# An antibody Fv against a Marinagarivorans OmpA-OmpF porin

The target was an OOP-family OmpA-OmpF porin from Marinagarivorans, and the sequence used may represent just one domain. Its binding site combined helices, strands near the N-terminus and neighbouring loops. All structures and outcomes here were computed, and none was measured in an experiment.

Target sequence: MNYVSINGERYEKRLLDLATTYTTGRGEGELSKKEVLSLITCAKDGMSVTEPELKTLYFIRQNFNFSRAAIELFDAQMLTL

Starting Fv: VH: QVQLKQSDAELVKPGASVKISCKASGYTLIGVFMHWVKQKPEQGLDWIGYINPNNGYTKYNEKFKDKVTLTADKSSSTASMHLNSLTSEDSAVYFCKRILGDADYWGQGTTLTVSS VL: DILMTQSHKFMSTSVGDRVSITCKASQDVRYYLAWYQQKPGRSPKVLIYSATKRHTGVPDRFTGSGSGTDFTLTISNVQSEDLTDYFCQQDLNQLDTFGVGTKLELK

Binder residues carry H: or L: for the heavy or light chain, and unprefixed residues belong to the target. Numbering runs sequentially along each chain.

Initially, the heavy chain covered the stretch from Phe59 to Asn65 and reached Ile6, Asn7 and Glu30, while the light chain lay against Arg61, Ile71 and Asp75. Each variant was built from, and compared with, the best design so far, called the working design.

## 1. Arginine in place of H:Phe33

In CDR-H1, the H:Phe33 ring lay along Gln62, Asn63, Phe64 and Asn65, and its backbone hydrogen-bonded to Asn63. Arginine here was predicted to diminish binding.

It kept the Asn63 interactions and hydrogen-bonded to Asn65 and the Gln62 backbone, but H:Asn52 and H:Asn55 let go of Asn65. The new polar contacts apparently could not replace a broad aromatic face.

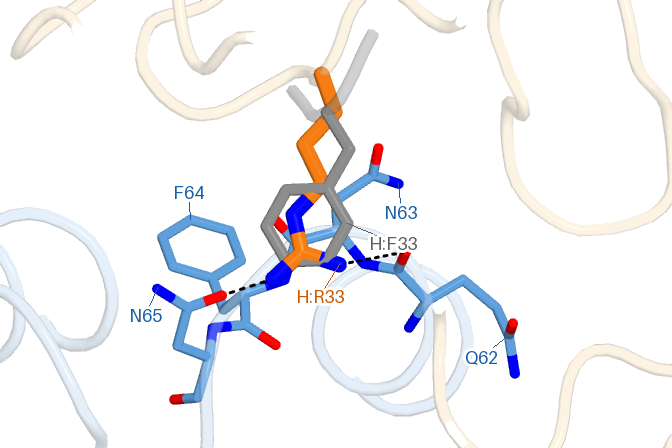
Arginine in place of H:Phe33 beside Gln62, Asn63, Phe64 and Asn65, with the old side chain gray, the new one orange and target residues blue. Here and below, any dashes link polar atoms that lie close in one sampled model; the discussion ignores those that don't recur across predictions.

## 2. Glutamine in place of H:Ile30

H:Ile30, also in CDR-H1, only grazed Thr20 and Phe64. Predicted affinity was essentially unchanged, and isoleucine stayed.

Glutamine found no lasting partner, although L:Ser50 gained a hydrogen bond to Tyr58. The position seemed too peripheral for this edit to matter.

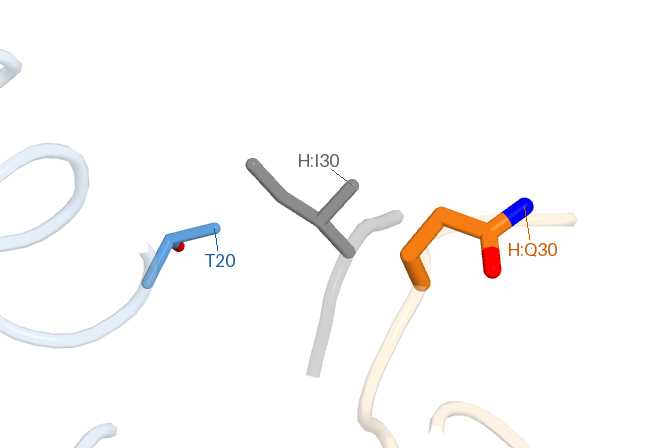
Glutamine in place of H:Ile30, near Thr20.

## 3. Aspartate in place of L:Tyr32

L:Tyr32 of CDR-L1 rested against Arg61 and Asp75 and hydrogen-bonded to the latter. With aspartate, the modelled interaction got much weaker.

No reliable pose emerged. Removing the ring and bringing a negative charge toward Asp75 were both plausible causes.

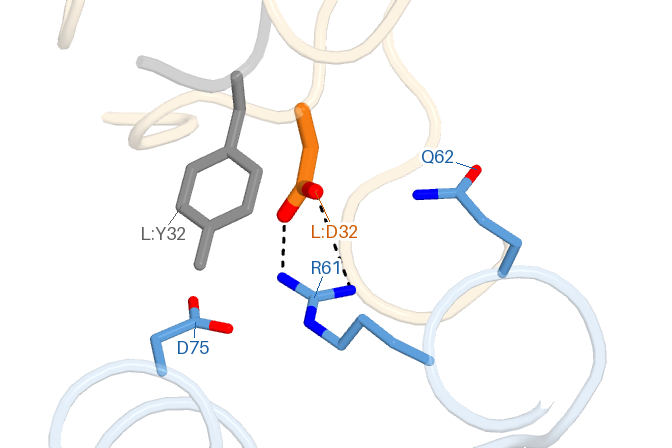
Aspartate in place of L:Tyr32, with Arg61, Gln62 and Asp75.

## 4. Glutamate in place of H:Leu100

From CDR-H3, H:Leu100 leaned on the ring of Phe59. Predicted affinity was far lower with glutamate.

The Fv could not be placed with confidence. A carboxylate is costly to strip of water, and this greasy surface probably offered little in return.

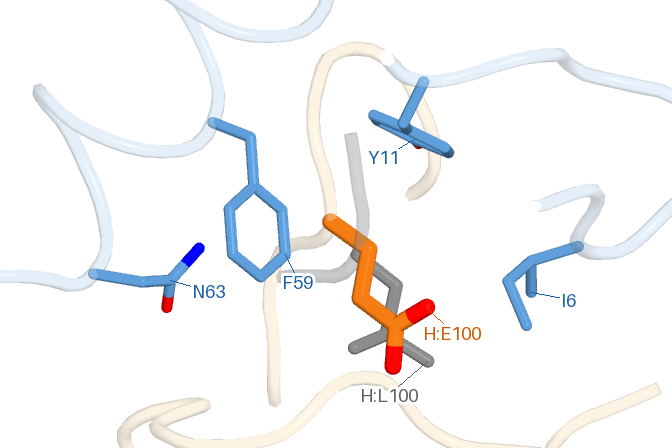
Glutamate in place of H:Leu100, among Ile6, Tyr11, Phe59 and Asn63.

## 5. Phenylalanine in place of H:Tyr105

H:Tyr105, at the end of CDR-H3, both lay against Asn7 and hydrogen-bonded to it. The edit was predicted to boost binding, and this variant became the working design.

Phenylalanine preserved the ring contact without the hydrogen bond. Perhaps the hydroxyl had not repaid the cost of leaving water.

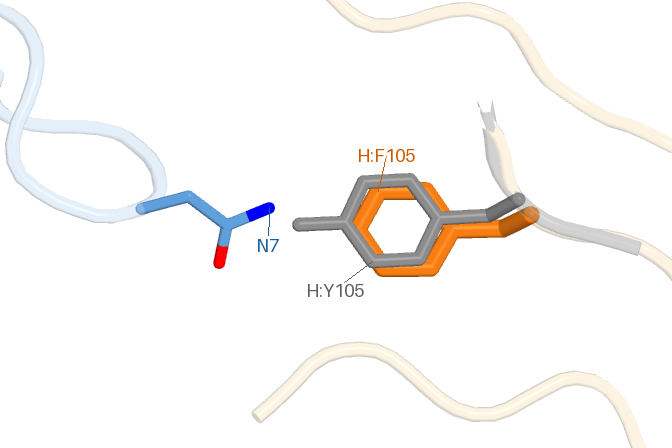
Phenylalanine in place of H:Tyr105, next to Asn7.

## 6. Threonine in place of H:Tyr57

In the new working design, H:Tyr57 of CDR-H2 just brushed Glu30 and Asn65. The threonine variant was inferior by the score.

Threonine retained only a faint contact with Asn65. H:Asn55 lost its hydrogen bond to the Gly29 backbone, while the H:Leu100 backbone gained one to Tyr11. The longer tyrosine may have helped seat CDR-H2 against the target's loops.

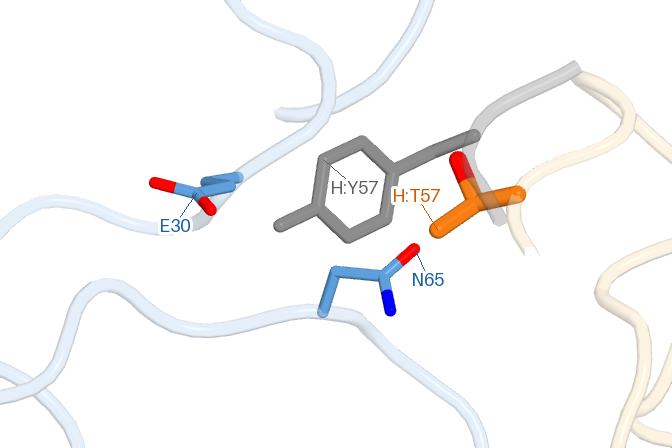
Threonine in place of H:Tyr57, with Glu30 and Asn65.

## 7. Glycine in place of L:Asn93

L:Asn93 in CDR-L3 sat against Arg68. Glycine lowered the predicted affinity.

Its backbone hydrogen-bonded to Asp75 and L:Arg30 reached Leu79, but the Arg68 contact and the bond from H:Asn55 to Gly29 disappeared. Losing that side-chain contact, perhaps with a looser loop, could account for the result.

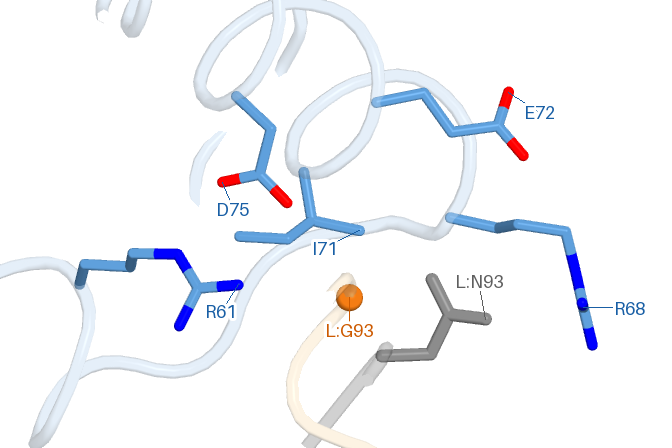
Glycine in place of L:Asn93, with Arg61, Arg68, Ile71, Glu72 and Asp75.

## 8. Phenylalanine in place of L:Tyr32

This edit removed only the hydroxyl from the tyrosine that touched Arg61 and hydrogen-bonded to Asp75. The modelled interaction got weaker.

The ring still met both residues, so the missing hydrogen bond was the likely cause. Unlike the hydroxyl of H:Tyr105, this one had a charged partner and appeared worth keeping.

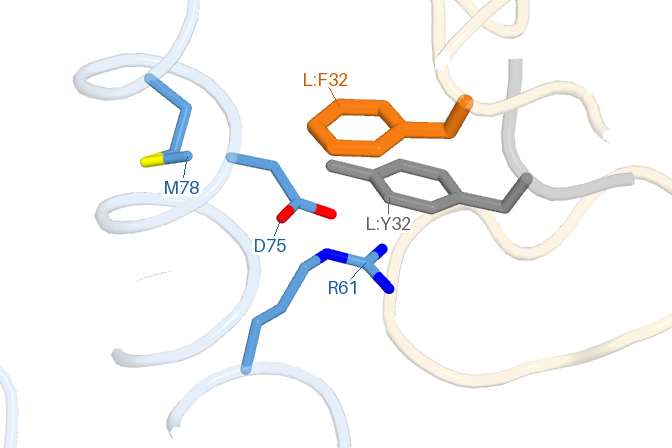
Phenylalanine in place of L:Tyr32, beside Arg61, Asp75 and Met78.

## 9. Leucine in place of H:Phe33

A branched hydrocarbon replaced the ring spanning Gln62 to Asn65. By the score, the result was inferior.

Leucine touched only Asn63 and Phe64 and lacked the backbone bond to Asn63. H:Gly101 also lost its bond to Gln62, despite new contacts elsewhere. Hydrophobicity alone seemed insufficient without the ring's flat shape.

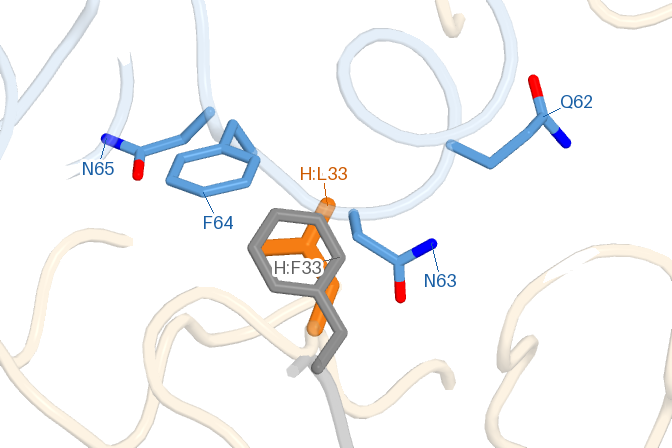
Leucine in place of H:Phe33, along Gln62, Asn63, Phe64 and Asn65.

## 10. Valine in place of H:Ile99

H:Ile99 in CDR-H3 pressed against Gln62, with a backbone hydrogen bond to Asn63. Shortening it to valine was predicted to diminish binding.

Both interactions survived. L:Tyr32 gained a bond to the Asp75 backbone and H:Asn55 lost its bond to Gly29. These shifts gave no clear explanation, though valine may have filled the space less snugly.

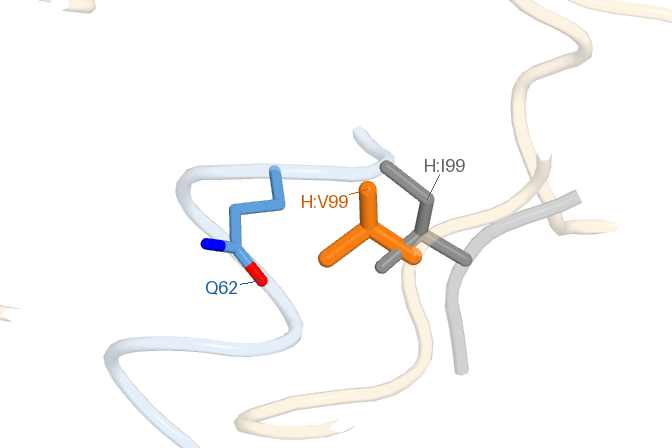
Valine in place of H:Ile99, against Gln62.

## 11. Valine in place of H:Leu100

By now, H:Leu100 touched Ile6 as well as Phe59. Valine made the modelled interaction much weaker.

It touched the same residues, and H:Asn55 again lost Gly29, hardly enough to explain so large a drop. Taken with the glutamate variant, this suggested a need for leucine's reach and shape as well as its nonpolar character.

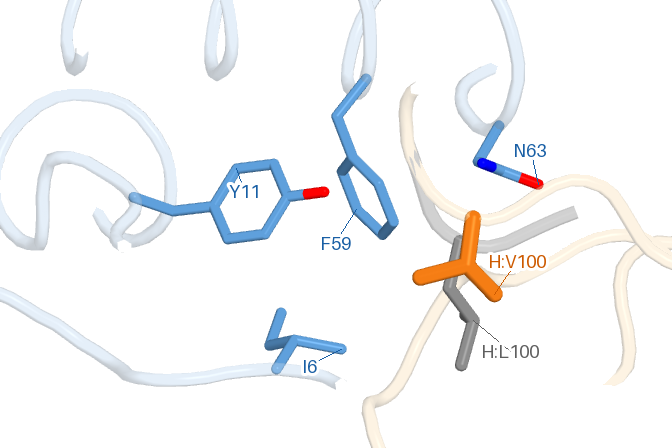
Valine in place of H:Leu100, among Ile6, Tyr11, Phe59 and Asn63.

## 12. Leucine in place of H:Asn55

The CDR-H2 residue H:Asn55 hydrogen-bonded to Asn65 and to the backbones of Thr23 and Gly29. Predicted affinity fell steeply with leucine.

The modelling yielded no dependable pose. Leucine is similar in size, but its side chain cannot hydrogen-bond, and it probably left these polar groups unsatisfied.

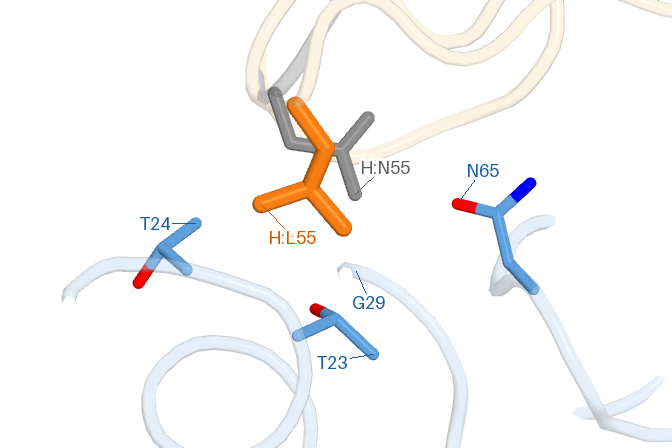
Leucine in place of H:Asn55, overlaid on the working design's pose, with Thr23, Thr24, Gly29 and Asn65.

## 13. Leucine in place of L:Asn93

The asparagine lying against Arg68 was exchanged for a nonpolar side chain. This variant proved inferior by the score.

Leucine settled against Ile71 and Glu72 instead, while H:Asn55 lost Gly29 and H:Leu100 lost Ile6. Glycine had also given up Arg68, which suggested that asparagine's contact there helped position the Fv.

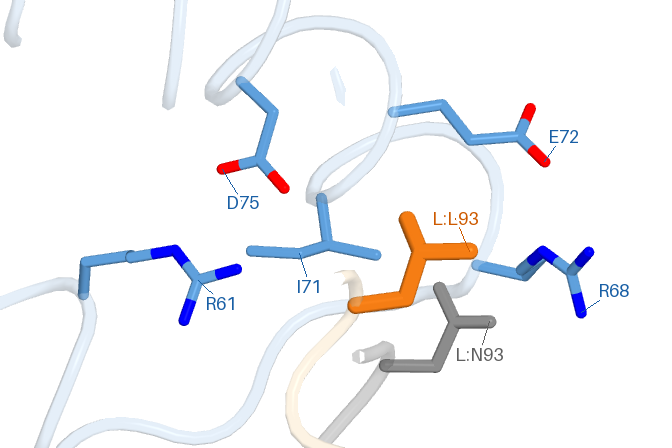
Leucine in place of L:Asn93, with Arg61, Arg68, Ile71, Glu72 and Asp75.

## 14. Valine in place of H:Gly101

H:Gly101 in CDR-H3 hydrogen-bonded to Gln62 through its backbone. Adding a valine side chain lowered the predicted affinity.

Valine reached Lys55, Tyr58 and Phe59, but the backbone bond vanished. The light chain shifted too: L:Tyr32 gained interactions with Arg61 and Gln62, L:Asp91 lost its bond to Arg61, and L:Gln94 left Ile71. The extra bulk probably disturbed a close backbone approach.

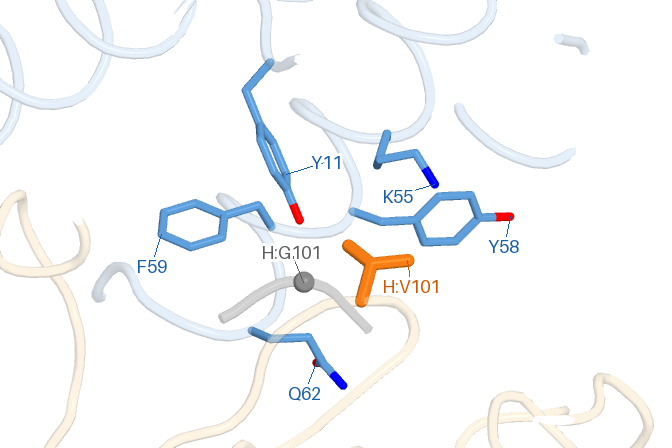
Valine in place of H:Gly101, with Tyr11, Lys55, Tyr58, Phe59 and Gln62.

## 15. Tyrosine in place of H:Leu29

H:Leu29 in CDR-H1 had no persistent contact with the target. With tyrosine the modelled interaction got stronger, and the edit joined H:Phe105 in the working design.

Tyrosine showed no steady contact in this variant either, but L:Tyr32 and the L:Leu92 backbone gained hydrogen bonds to Arg61. The benefit may have been indirect, through loop shape or docking angle; local contacts did not explain it.

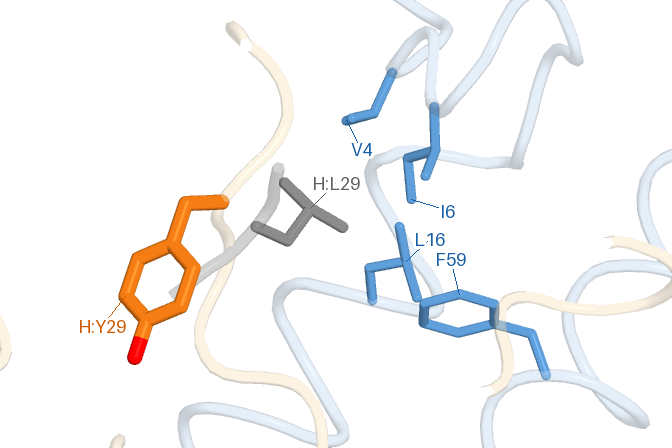
Tyrosine in place of H:Leu29, with Val4, Ile6, Leu16 and Phe59.

## 16. Glutamine in place of H:Phe33

A flexible amide replaced the ring that covered Gln62 through Asn65. The edit was predicted to diminish binding sharply.

No trustworthy pose was found. Arginine, leucine and glutamine had all fallen short here, pointing to a preference for an aromatic surface.

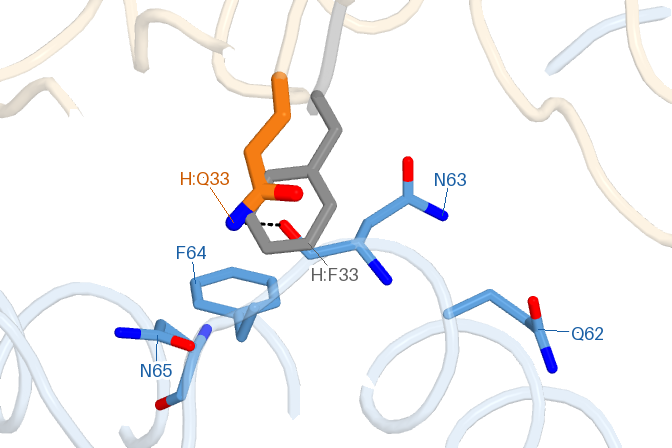
Glutamine in place of H:Phe33, with Gln62, Asn63, Phe64 and Asn65.

## 17. Histidine in place of H:Tyr50

H:Tyr50 in CDR-H2 hydrogen-bonded to Asn65. The histidine variant was superior by the score and became the working design.

Histidine maintained that bond, while H:Asn52 and H:Asn55 lost theirs to Asn65 and L:Tyr32 lost its bond to Arg61. The smaller ring may have met Asn65 more comfortably, but the contacts alone did not account for the gain.

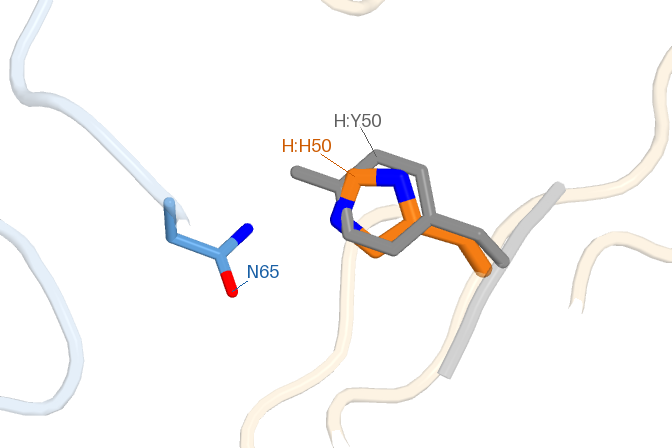
Histidine in place of H:Tyr50, beside Asn65.

## 18. Aspartate in place of L:Tyr32

This edit was repeated in the updated working design, where tyrosine still touched Arg61 and hydrogen-bonded to Asp75. Predicted affinity was lower, though by less than before.

A pose was obtained, with the aspartate close to the like-charged Asp75. L:Asp91 lost its bond to Arg61 and H:Tyr29 lost a contact with Leu16, although H:Asn52 regained Asn65. Charge repulsion and the missing tyrosine contacts probably both contributed.

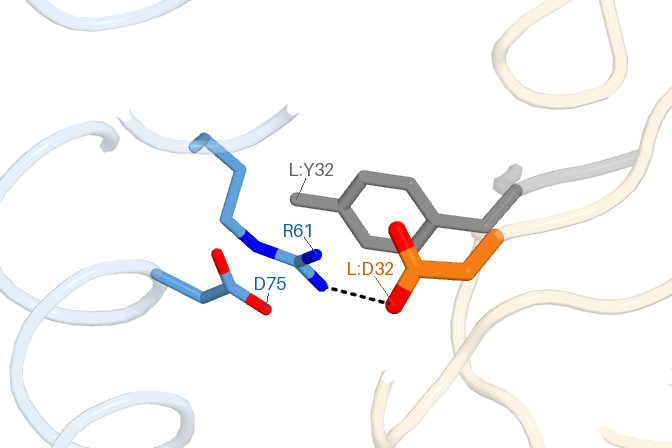
Aspartate in place of L:Tyr32, with Arg61 and Asp75.

## The resulting design

Variant 17, carrying H:Tyr29, H:His50 and H:Phe105, was the best overall. Its predicted binding was far stronger than that of the starting Fv, and its interface was modelled with confidence.

Final Fv: VH: QVQLKQSDAELVKPGASVKISCKASGYTYIGVFMHWVKQKPEQGLDWIGHINPNNGYTKYNEKFKDKVTLTADKSSSTASMHLNSLTSEDSAVYFCKRILGDADFWGQGTTLTVSS VL: DILMTQSHKFMSTSVGDRVSITCKASQDVRYYLAWYQQKPGRSPKVLIYSATKRHTGVPDRFTGSGSGTDFTLTISNVQSEDLTDYFCQQDLNQLDTFGVGTKLELK

In this model H:Tyr29 did reach the target, nestling among Val4, Ile6, Leu16 and Phe59, which offered another possible reason for its benefit. Salt bridges joined H:Lys59 to Glu30 and L:Arg30 to Asp75, though L:Arg30 also lay near the like-charged Arg61.

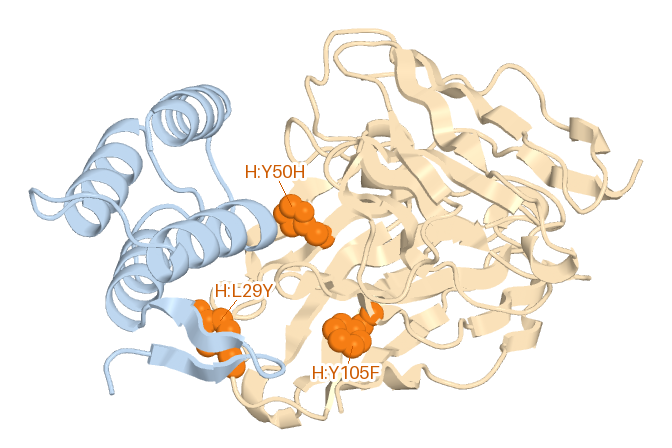
The whole final complex, with the target pale blue, the binder pale orange and side chains that differ from the start as orange spheres.

## What this target wants from a binder

The predictions favored an aromatic ring at H:33 across Gln62 to Asn65, leucine at H:100 by the hydrophobic Ile6 and Phe59, and tyrosine at L:32, with its hydroxyl available to Asp75. They also favored asparagine at H:55 against the target's backbone, a compact hydrogen-bonding ring at H:50, phenylalanine at H:105 against Asn7 and tyrosine at H:29. H:Tyr57, H:Ile99, H:Gly101 and L:Asn93 each outscored the replacements tried.

They argued against negative charge at H:100 or L:32, shortened hydrophobic side chains in CDR-H3, bulk at H:101 and a nonpolar residue at H:55. Added contacts did not reliably raise predicted affinity; preserving the fit along the Phe59 to Asn65 stretch seemed to matter more.